User: What are the target and the starting binder?

Model: The target is a restriction endonuclease type IV Mrr domain-containing protein, possibly just one domain of it: MTGYEFEHFLKTLFGKMGYRVEHTKLSGDQGADLIISKLGEKIVVQAKRQSAKINNKAIQQAVAAVKHYGADRGMVVTNSQFTRSAVELANSNNIELLNRSELQKLIGKYF

The starting binder is a nanobody: DVQLQASGGGSVQAGGSLRLSCVASQNIFSINQMGWYRQVPGSQRERVALIKTVLIDYAGSVEGRFTISRDNAKNSIYLQMNNLKPEDSAVYYCRADYGGPYWGQGTQVTVSS

This is the structural model for those sequences.
Amino acid sequence: MTGYEFEHFLKTLFGKMGYRVEHTKLSGDQGADLIISKLGEKIVVQAKRQSAKINNKAIQQAVAAVKHYGADRGMVVTNSQFTRSAVELANSNNIELLNRSELQKLIGKYF
Amino acid sequence: DVQLQASGGGSVQAGGSLRLSCVASQNIFSINQMGWYRQVPGSQRERVALIKTVLIDYAGSVEGRFTISRDNAKNSIYLQMNNLKPEDSAVYYCRADYGGPYWGQGTQVTVSS
Repeated sequence: MTGYEFEHFLKTLFGKMGYRVEHTKLSGDQGADLIISKLGEKIVVQAKRQSAKINNKAIQQAVAAVKHYGADRGMVVTNSQFTRSAVELANSNNIELLNRSELQKLIGKYF
Repeated sequence: DVQLQASGGGSVQAGGSLRLSCVASQNIFSINQMGWYRQVPGSQRERVALIKTVLIDYAGSVEGRFTISRDNAKNSIYLQMNNLKPEDSAVYYCRADYGGPYWGQGTQVTVSS
């Protein structure tokens, strides 16, 4: 599954959860792949499809995306794990994280 | 800065139920995640339940017995604890992750056999 296919899968998943989902522009976007919204809340989503753990660089990108898109909060979703420093940085910056096991739980519920 | 007020602890016999409450000082829509933790003296705090925007997660030892919920209008989360066991005895803390971790004061839960 490519990163592009992963983004489209996440669009379907969040749609099944009742979110309105928009793709951001391809390449050159400011750290967000999707914008999801529900009940007046706007969330920027960064999708990370990779084998390596997600480091704090991805969190920093999500923080910047929240500001750029004027979102209420940010989220990083991965089929992998997060480093300890990424988790700590996300908690300090109001970025929600979804790792592989959490994503699998959502898949089981909505697919 | 988030202030959290936890309540609802007490003593019950095994098999009984308790409901814990945690009220936040601000709108919980903007709080990244909230949860309940517990601590037995001499041990580390352990996460019992977590509630995020898209996910609820439980420690395996409490799954099926405990339910976390949120009421955004009351800026509150709750922990409904059913079929309580003596090993659930602990001080329970609520936590909010919003620009950093914030902790409520603990509330004691004591389950007698």

User: Where does it sit?

Model: Its CDR2 loop lies against the target's strand from Glu96 to Leu98, near Met17, Tyr19 and the helix carrying Glu102, Lys105 and Leu106. CDR1 meets the target's Arg73 and Asn94, and CDR3 reaches Asn91. Numbering runs sequentially along each chain, without an antibody scheme. All structures and outcomes here are computed predictions, with no binding measured. Each trial is compared with the parent, the best design so far.

User: What does the binder's Asp57 to Pro do?

Model: Asp57, in CDR2, forms a salt bridge with the target's Lys105. The replacement is expected to hurt, and no reliable pose emerges. Proline removes the charge and restricts the backbone, either of which could be responsible.

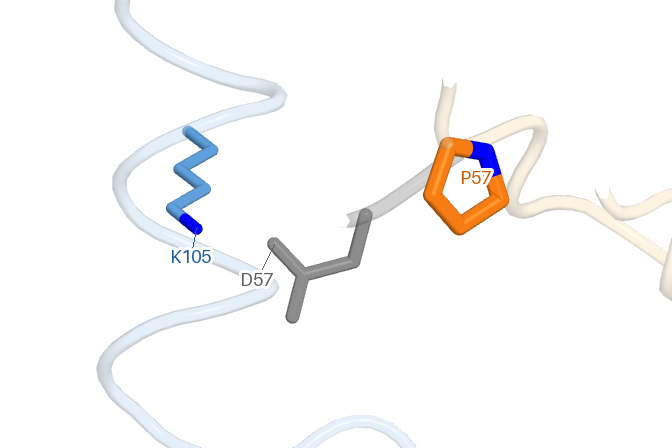
Asp57 to Pro near Lys105, with the old side chain gray, the new one orange and target residues blue. Each close-up shows one of several predicted models, with close polar atoms joined by dashes; some don't hold up in repeat predictions, and the text doesn't count them.

User: What about Val54 to Leu, Leu55 to Ala and Gly99 to Lys together?

Model: In CDR2, Val54 rests on the target's Met17, Tyr19 and Leu98, and Leu55 on its Glu102 and Leu106. Gly99, in CDR3, only grazes the target's Asn91, Ser92 and Asn94. This combination is expected to hurt. The binder's placement becomes uncertain, and this trial cannot separate the three replacements.

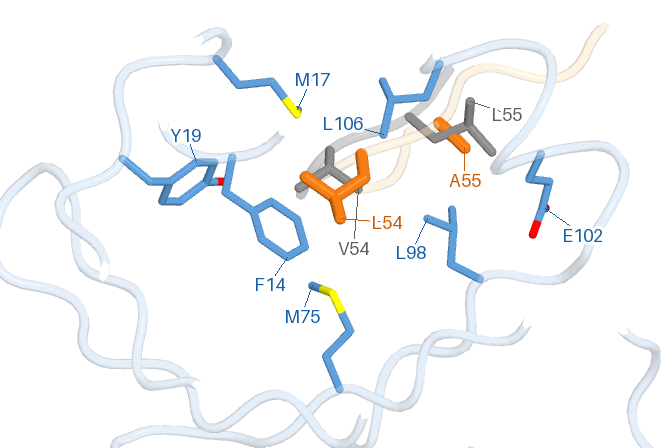
Val54 to Leu and Leu55 to Ala, with the target's Met17, Tyr19, Leu98 and Leu106.

User: And Leu55 to Ala alone?

Model: Shortening the side chain that meets the target's Glu102 and Leu106 is expected to hurt, again leaving no dependable pose. Alanine is probably too small to cover that helix surface, which could also account for the previous result.

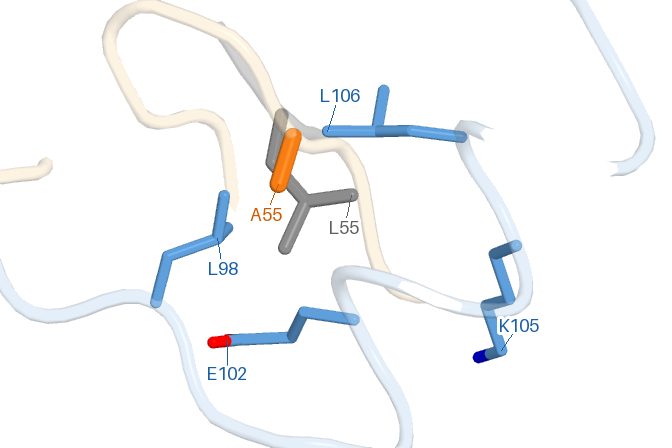
Leu55 to Ala beside the target's Glu102 and Leu106.

User: How does Val54 to Leu fare with Asp97 to Asn?

Model: Val54 sits on the target's Met17, Tyr19 and Leu98, while Asp97, in CDR3, brushes its Asn91 and Asn94. Little change is expected, so the parent stays. Leu54 contacts the target's Phe14, Met17, Tyr19, Met75 and Leu106, and Asn97 hydrogen-bonds to its Asn91. The added contacts do not explain the flat result.

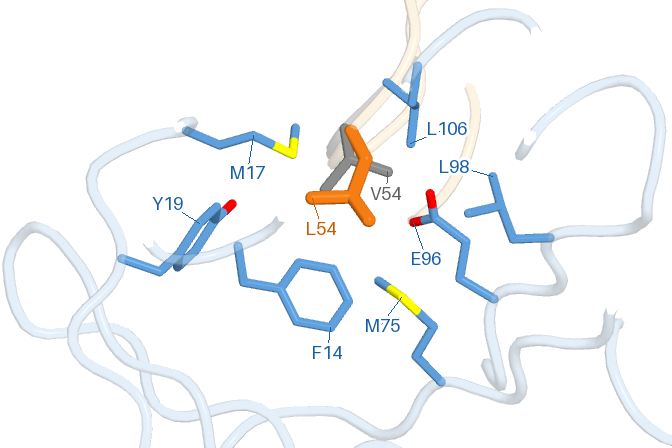
Val54 to Leu among the target's Phe14, Met17, Tyr19, Met75 and Leu106.

User: What happens with Ser30 to Pro?

Model: Ser30, in CDR1, makes a backbone hydrogen bond to the target's Asn94. Proline is expected to help, and this becomes the parent. Pro30 only skims the target's Arg73 and Asn94, while the binder's Val54 gains a backbone hydrogen bond to the target's Glu96. The ring may steady the loop in a useful shape.

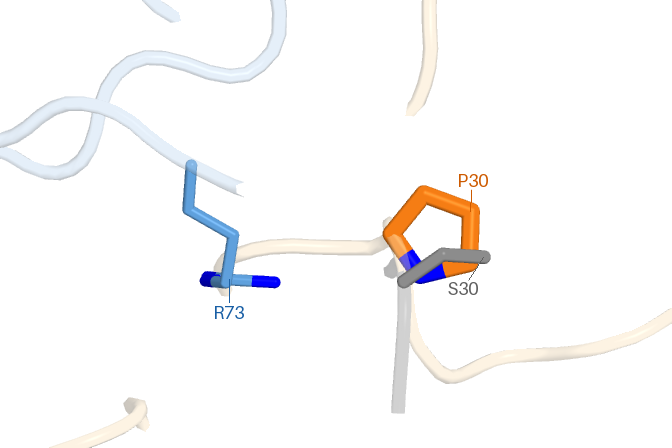
Ser30 to Pro near the target's Arg73.

User: What about Phe29 to Ser, Asn32 to Pro and Gly99 to Tyr?

Model: In CDR1, Phe29 lies on the target's Glu41 and Asp72, and Asn32 touches its Asn94 and Glu96 and hydrogen-bonds to the Ile95 backbone. Gly99 shares a backbone hydrogen bond with the target's Asn91. Together the replacements are expected to help, and all are carried forward.

Ser29 hardly reaches the target, while Pro32 stays against Asn94 and Glu96. Tyr99 keeps the backbone bond and adds packing on the target's Asn93 and Asn94, and the binder's Gly100 also bonds to Asn91, though CDR2 loses some contacts. A stiffer CDR1 or broader CDR3 contact could explain the gain, but no replacement is isolated.

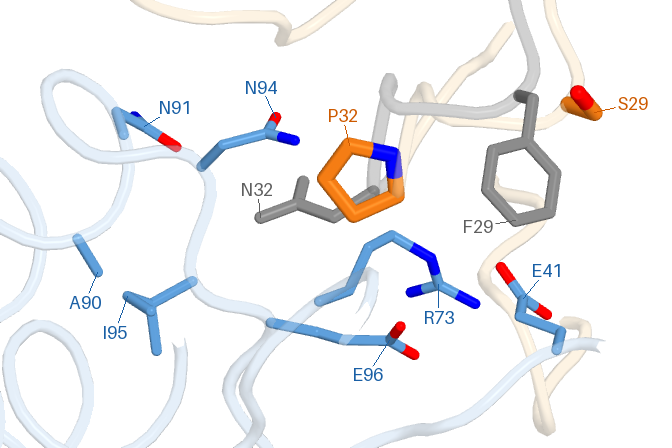
Asn32 to Pro and Phe29 to Ser, with the target's Glu41, Asn94, Ile95 and Glu96.

User: What does Thr53 to His do?

Model: Thr53, in CDR2, hydrogen-bonds to the target's Arg73 and Glu96, packs against Arg73, and also holds Glu96 through its backbone. Histidine is expected to hurt greatly. No credible pose remains, perhaps because the ring cannot fit where the small hydroxyl makes its bonds.

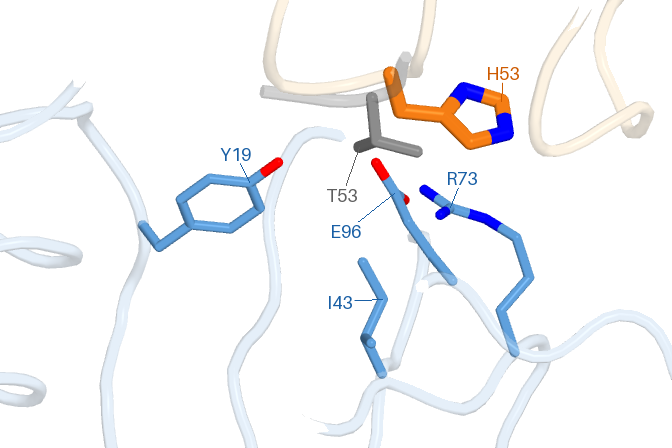
Thr53 to His beside the target's Arg73 and Glu96.

User: And Tyr98 to Gly?

Model: The binder's Tyr98, in CDR3, leans on the target's Asn94. Removing the ring is expected to make little difference, and the parent keeps tyrosine. Gly98 has only faint contact, and the backbone bond to the target's Asn94 now comes from Tyr99 instead of Pro30. The ring seems dispensable.

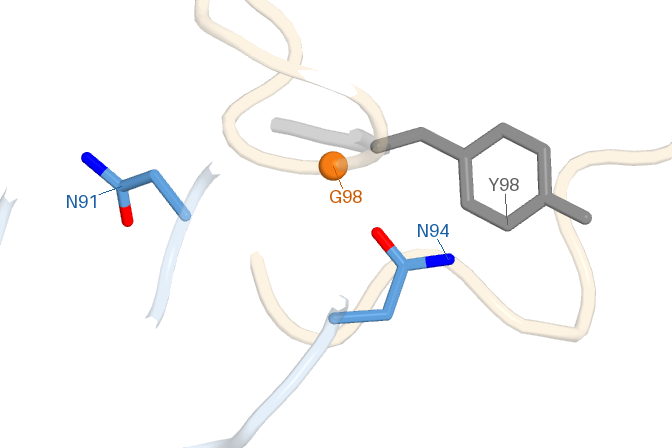
Tyr98 to Gly near the target's Asn91 and Asn94.

User: What about Thr53 to Met?

Model: This replaces the threonine bonded to the target's Arg73 and Glu96 with a flexible, nonpolar chain. It is expected to hurt badly, with no trustworthy placement. Methionine and histidine are both larger and lack the hydroxyl, suggesting that this spot needs a compact hydrogen-bonding residue.

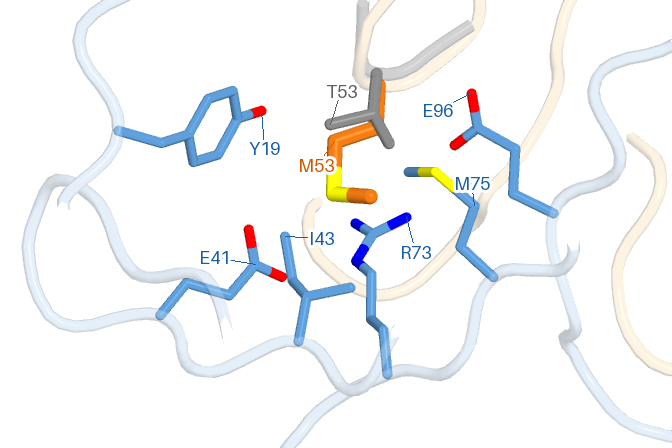
Thr53 to Met with the target's Arg73, Met75 and Glu96.

User: How about Val54 to Leu with Asp57 to His?

Model: Val54 contacts the target's Met17, Tyr19 and Leu98, and Asp57 pairs with its Lys105. The two replacements are expected to help and enter the parent. Leu54 extends its reach to the target's Phe14, Met75 and Leu106. His57 gives up the salt bridge to touch and hydrogen-bond with the target's Glu102, while Tyr99 loses its backbone bond to Asn91. Fuller hydrophobic packing may contribute, but Leu54 was also in an earlier neutral pair, so neither replacement gets sole credit.

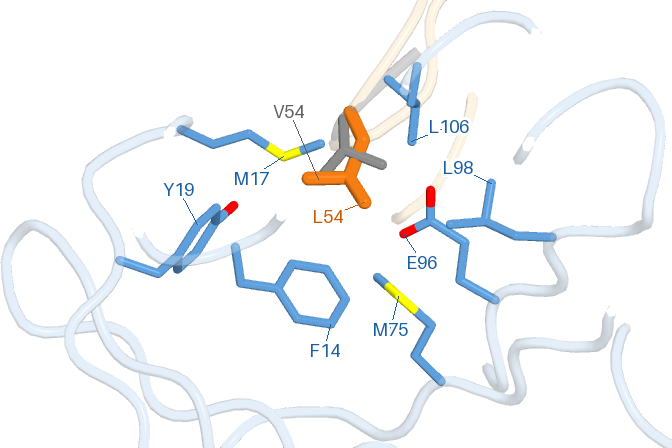
Val54 to Leu with the target's Phe14, Met17, Tyr19, Met75, Leu98 and Leu106.

User: What comes of Pro30 to Arg?

Model: In this parent, Pro30 makes a backbone hydrogen bond to the target's Asn94. The expected result is about the same, so proline stays. Arg30 keeps that bond and adds a salt bridge with the target's Asp72. That gain may be offset by lost rigidity, or be worth little in water.

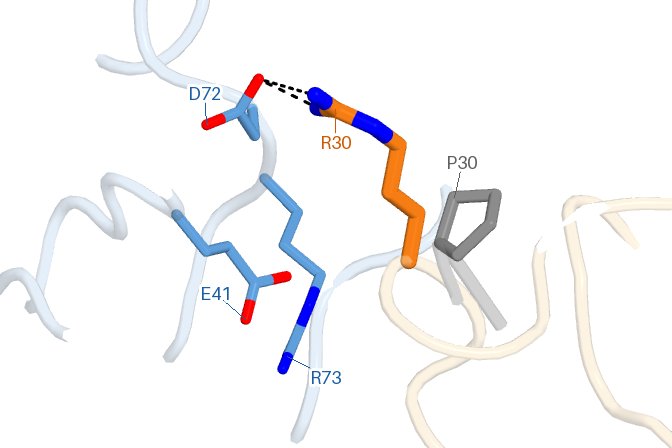
Pro30 to Arg near the target's Asp72 and Arg73.

User: And Pro101 to Ser?

Model: Pro101, in CDR3, scarcely meets the target's Asn91. Serine is expected to help and is carried forward. It hydrogen-bonds to Asn91, so a small polar residue probably suits that amide better than the ring does.

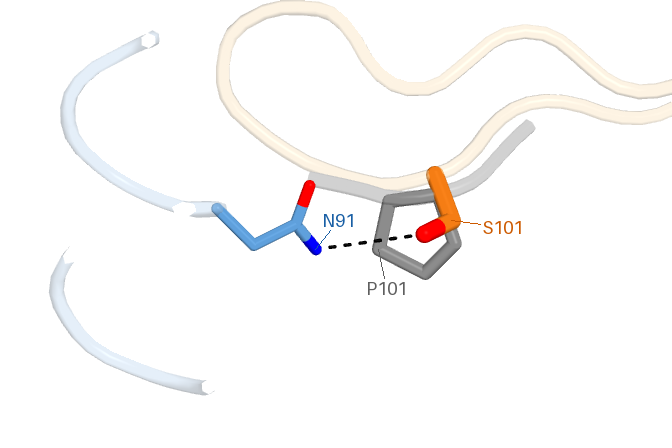
Pro101 to Ser beside the target's Asn91.

User: What does Leu54 to Arg do?

Model: Leu54 nestles among the target's Phe14, Met17, Tyr19, Met75 and Leu106. Arginine is expected to hurt severely, and the binder has no convincing pose. Burying a long, charged side chain in this hydrophobic pocket is probably costly.

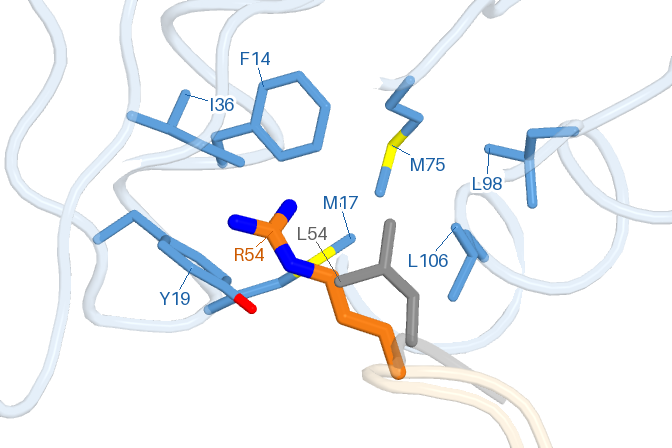
Leu54 to Arg, laid onto the parent's pose, among the target's Phe14, Met17, Tyr19, Met75 and Leu106.

User: What about Leu54 to Met, Tyr98 to Val and Ser101 to Asn?

Model: Leu54 fills that pocket, Tyr98 touches the target's Asn94, and Ser101 bonds to its Asn91. The set is expected to hurt a great deal. Met54 retains the pocket contacts, but Val98 and Asn101 make no lasting contact, and Pro30 loses its bond to Asn94. A loosened CDR3 is plausible, though a poorer methionine fit cannot be excluded.

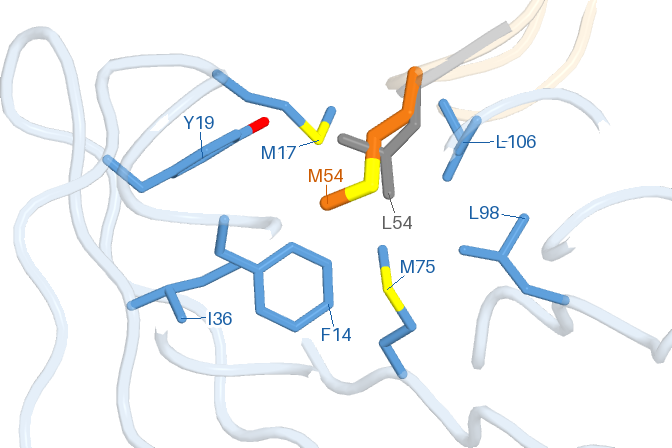
Leu54 to Met among the target's Phe14, Met17, Tyr19, Met75 and Leu106.

User: And Pro30 to Asn with Pro32 to Asn?

Model: Pro30 bonds through its backbone to the target's Asn94, and Pro32 rests on Asn94 and Glu96. Replacing both is expected to hurt. Yet those contacts persist, Asn30 touches the target's Arg73, and Asn32 adds hydrogen bonds to Arg73 and Asn94. The contacts do not explain the loss; a more flexible CDR1 might.

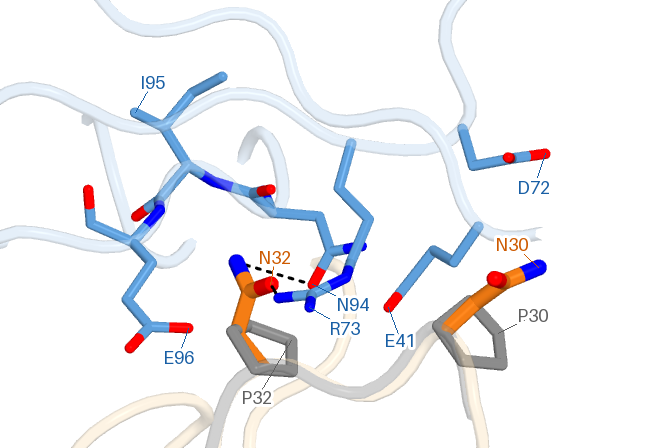
Pro32 to Asn and Pro30 to Asn near the target's Arg73, Asn94 and Glu96.

User: What happens with Leu55 to Tyr?

Model: Leu55 lies against the target's Glu102 and Leu106. Tyrosine is expected to hurt markedly. It stays on Glu102 and hydrogen-bonds to the target's Lys105 but leaves Leu106, while the binder's Lys52 and Thr53 lose packing on the target's Glu96 and Arg73, and Pro30 loses its bond. Given the alanine result, this position probably needs leucine's intermediate size.

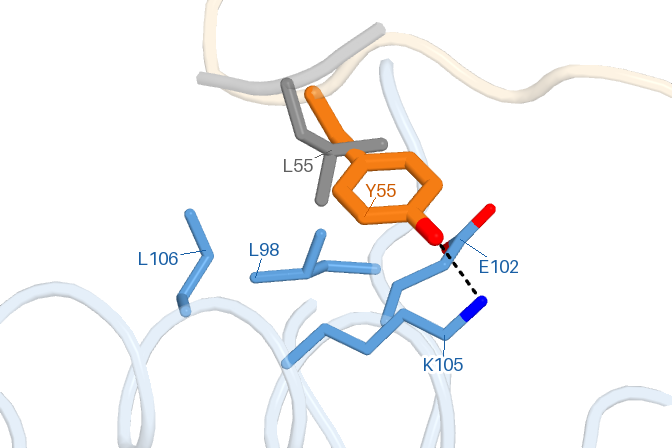
Leu55 to Tyr with the target's Glu102, Lys105 and Leu106.

User: Which design is best overall?

Model: It carries Phe29 to Ser, Ser30 to Pro, Asn32 to Pro, Val54 to Leu, Asp57 to His, Gly99 to Tyr and Pro101 to Ser. Its interface is confidently predicted, and it is expected to do far better than the start: DVQLQASGGGSVQAGGSLRLSCVASQNISPIPQMGWYRQVPGSQRERVALIKTLLIHYAGSVEGRFTISRDNAKNSIYLQMNNLKPEDSAVYYCRADYYGSYWGQGTQVTVSS

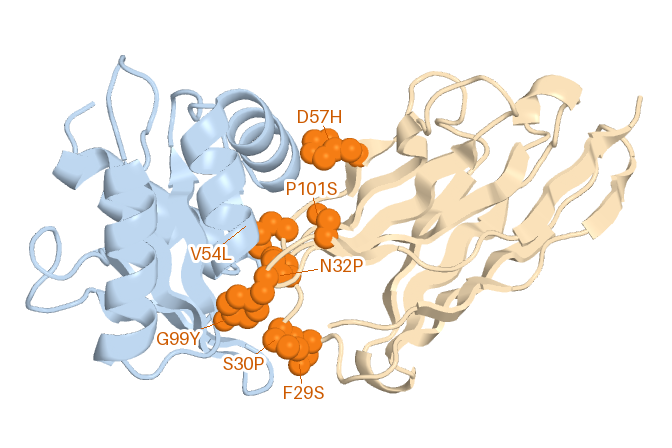
The final complex, with the target pale blue, the binder pale orange and side chains that differ from the start as orange spheres.

User: What does this target want from a binder?

Model: The predictions favor an interface centered on CDR2. Lys52, never varied, bonds to the target's Leu97 backbone and pairs with its Glu102. Position 53 favors a small hydroxyl for the target's Arg73 and Glu96, position 54 a hydrophobic residue such as leucine for the pocket around Met17 and Tyr19, and position 55 leucine against Leu106. Histidine at 57, alongside Leu54, suits the target's Glu102.

At the edges, the predictions favor prolines at the binder's positions 30 and 32, though arginine also serves at 30, and a CDR3 that holds the target's Asn91 through the Tyr99 and Gly100 backbones and Ser101. They argue against bulk at 53, positive charge at 54, a much smaller or larger residue at 55, proline at 57, and trading both CDR1 prolines for extra hydrogen bonds.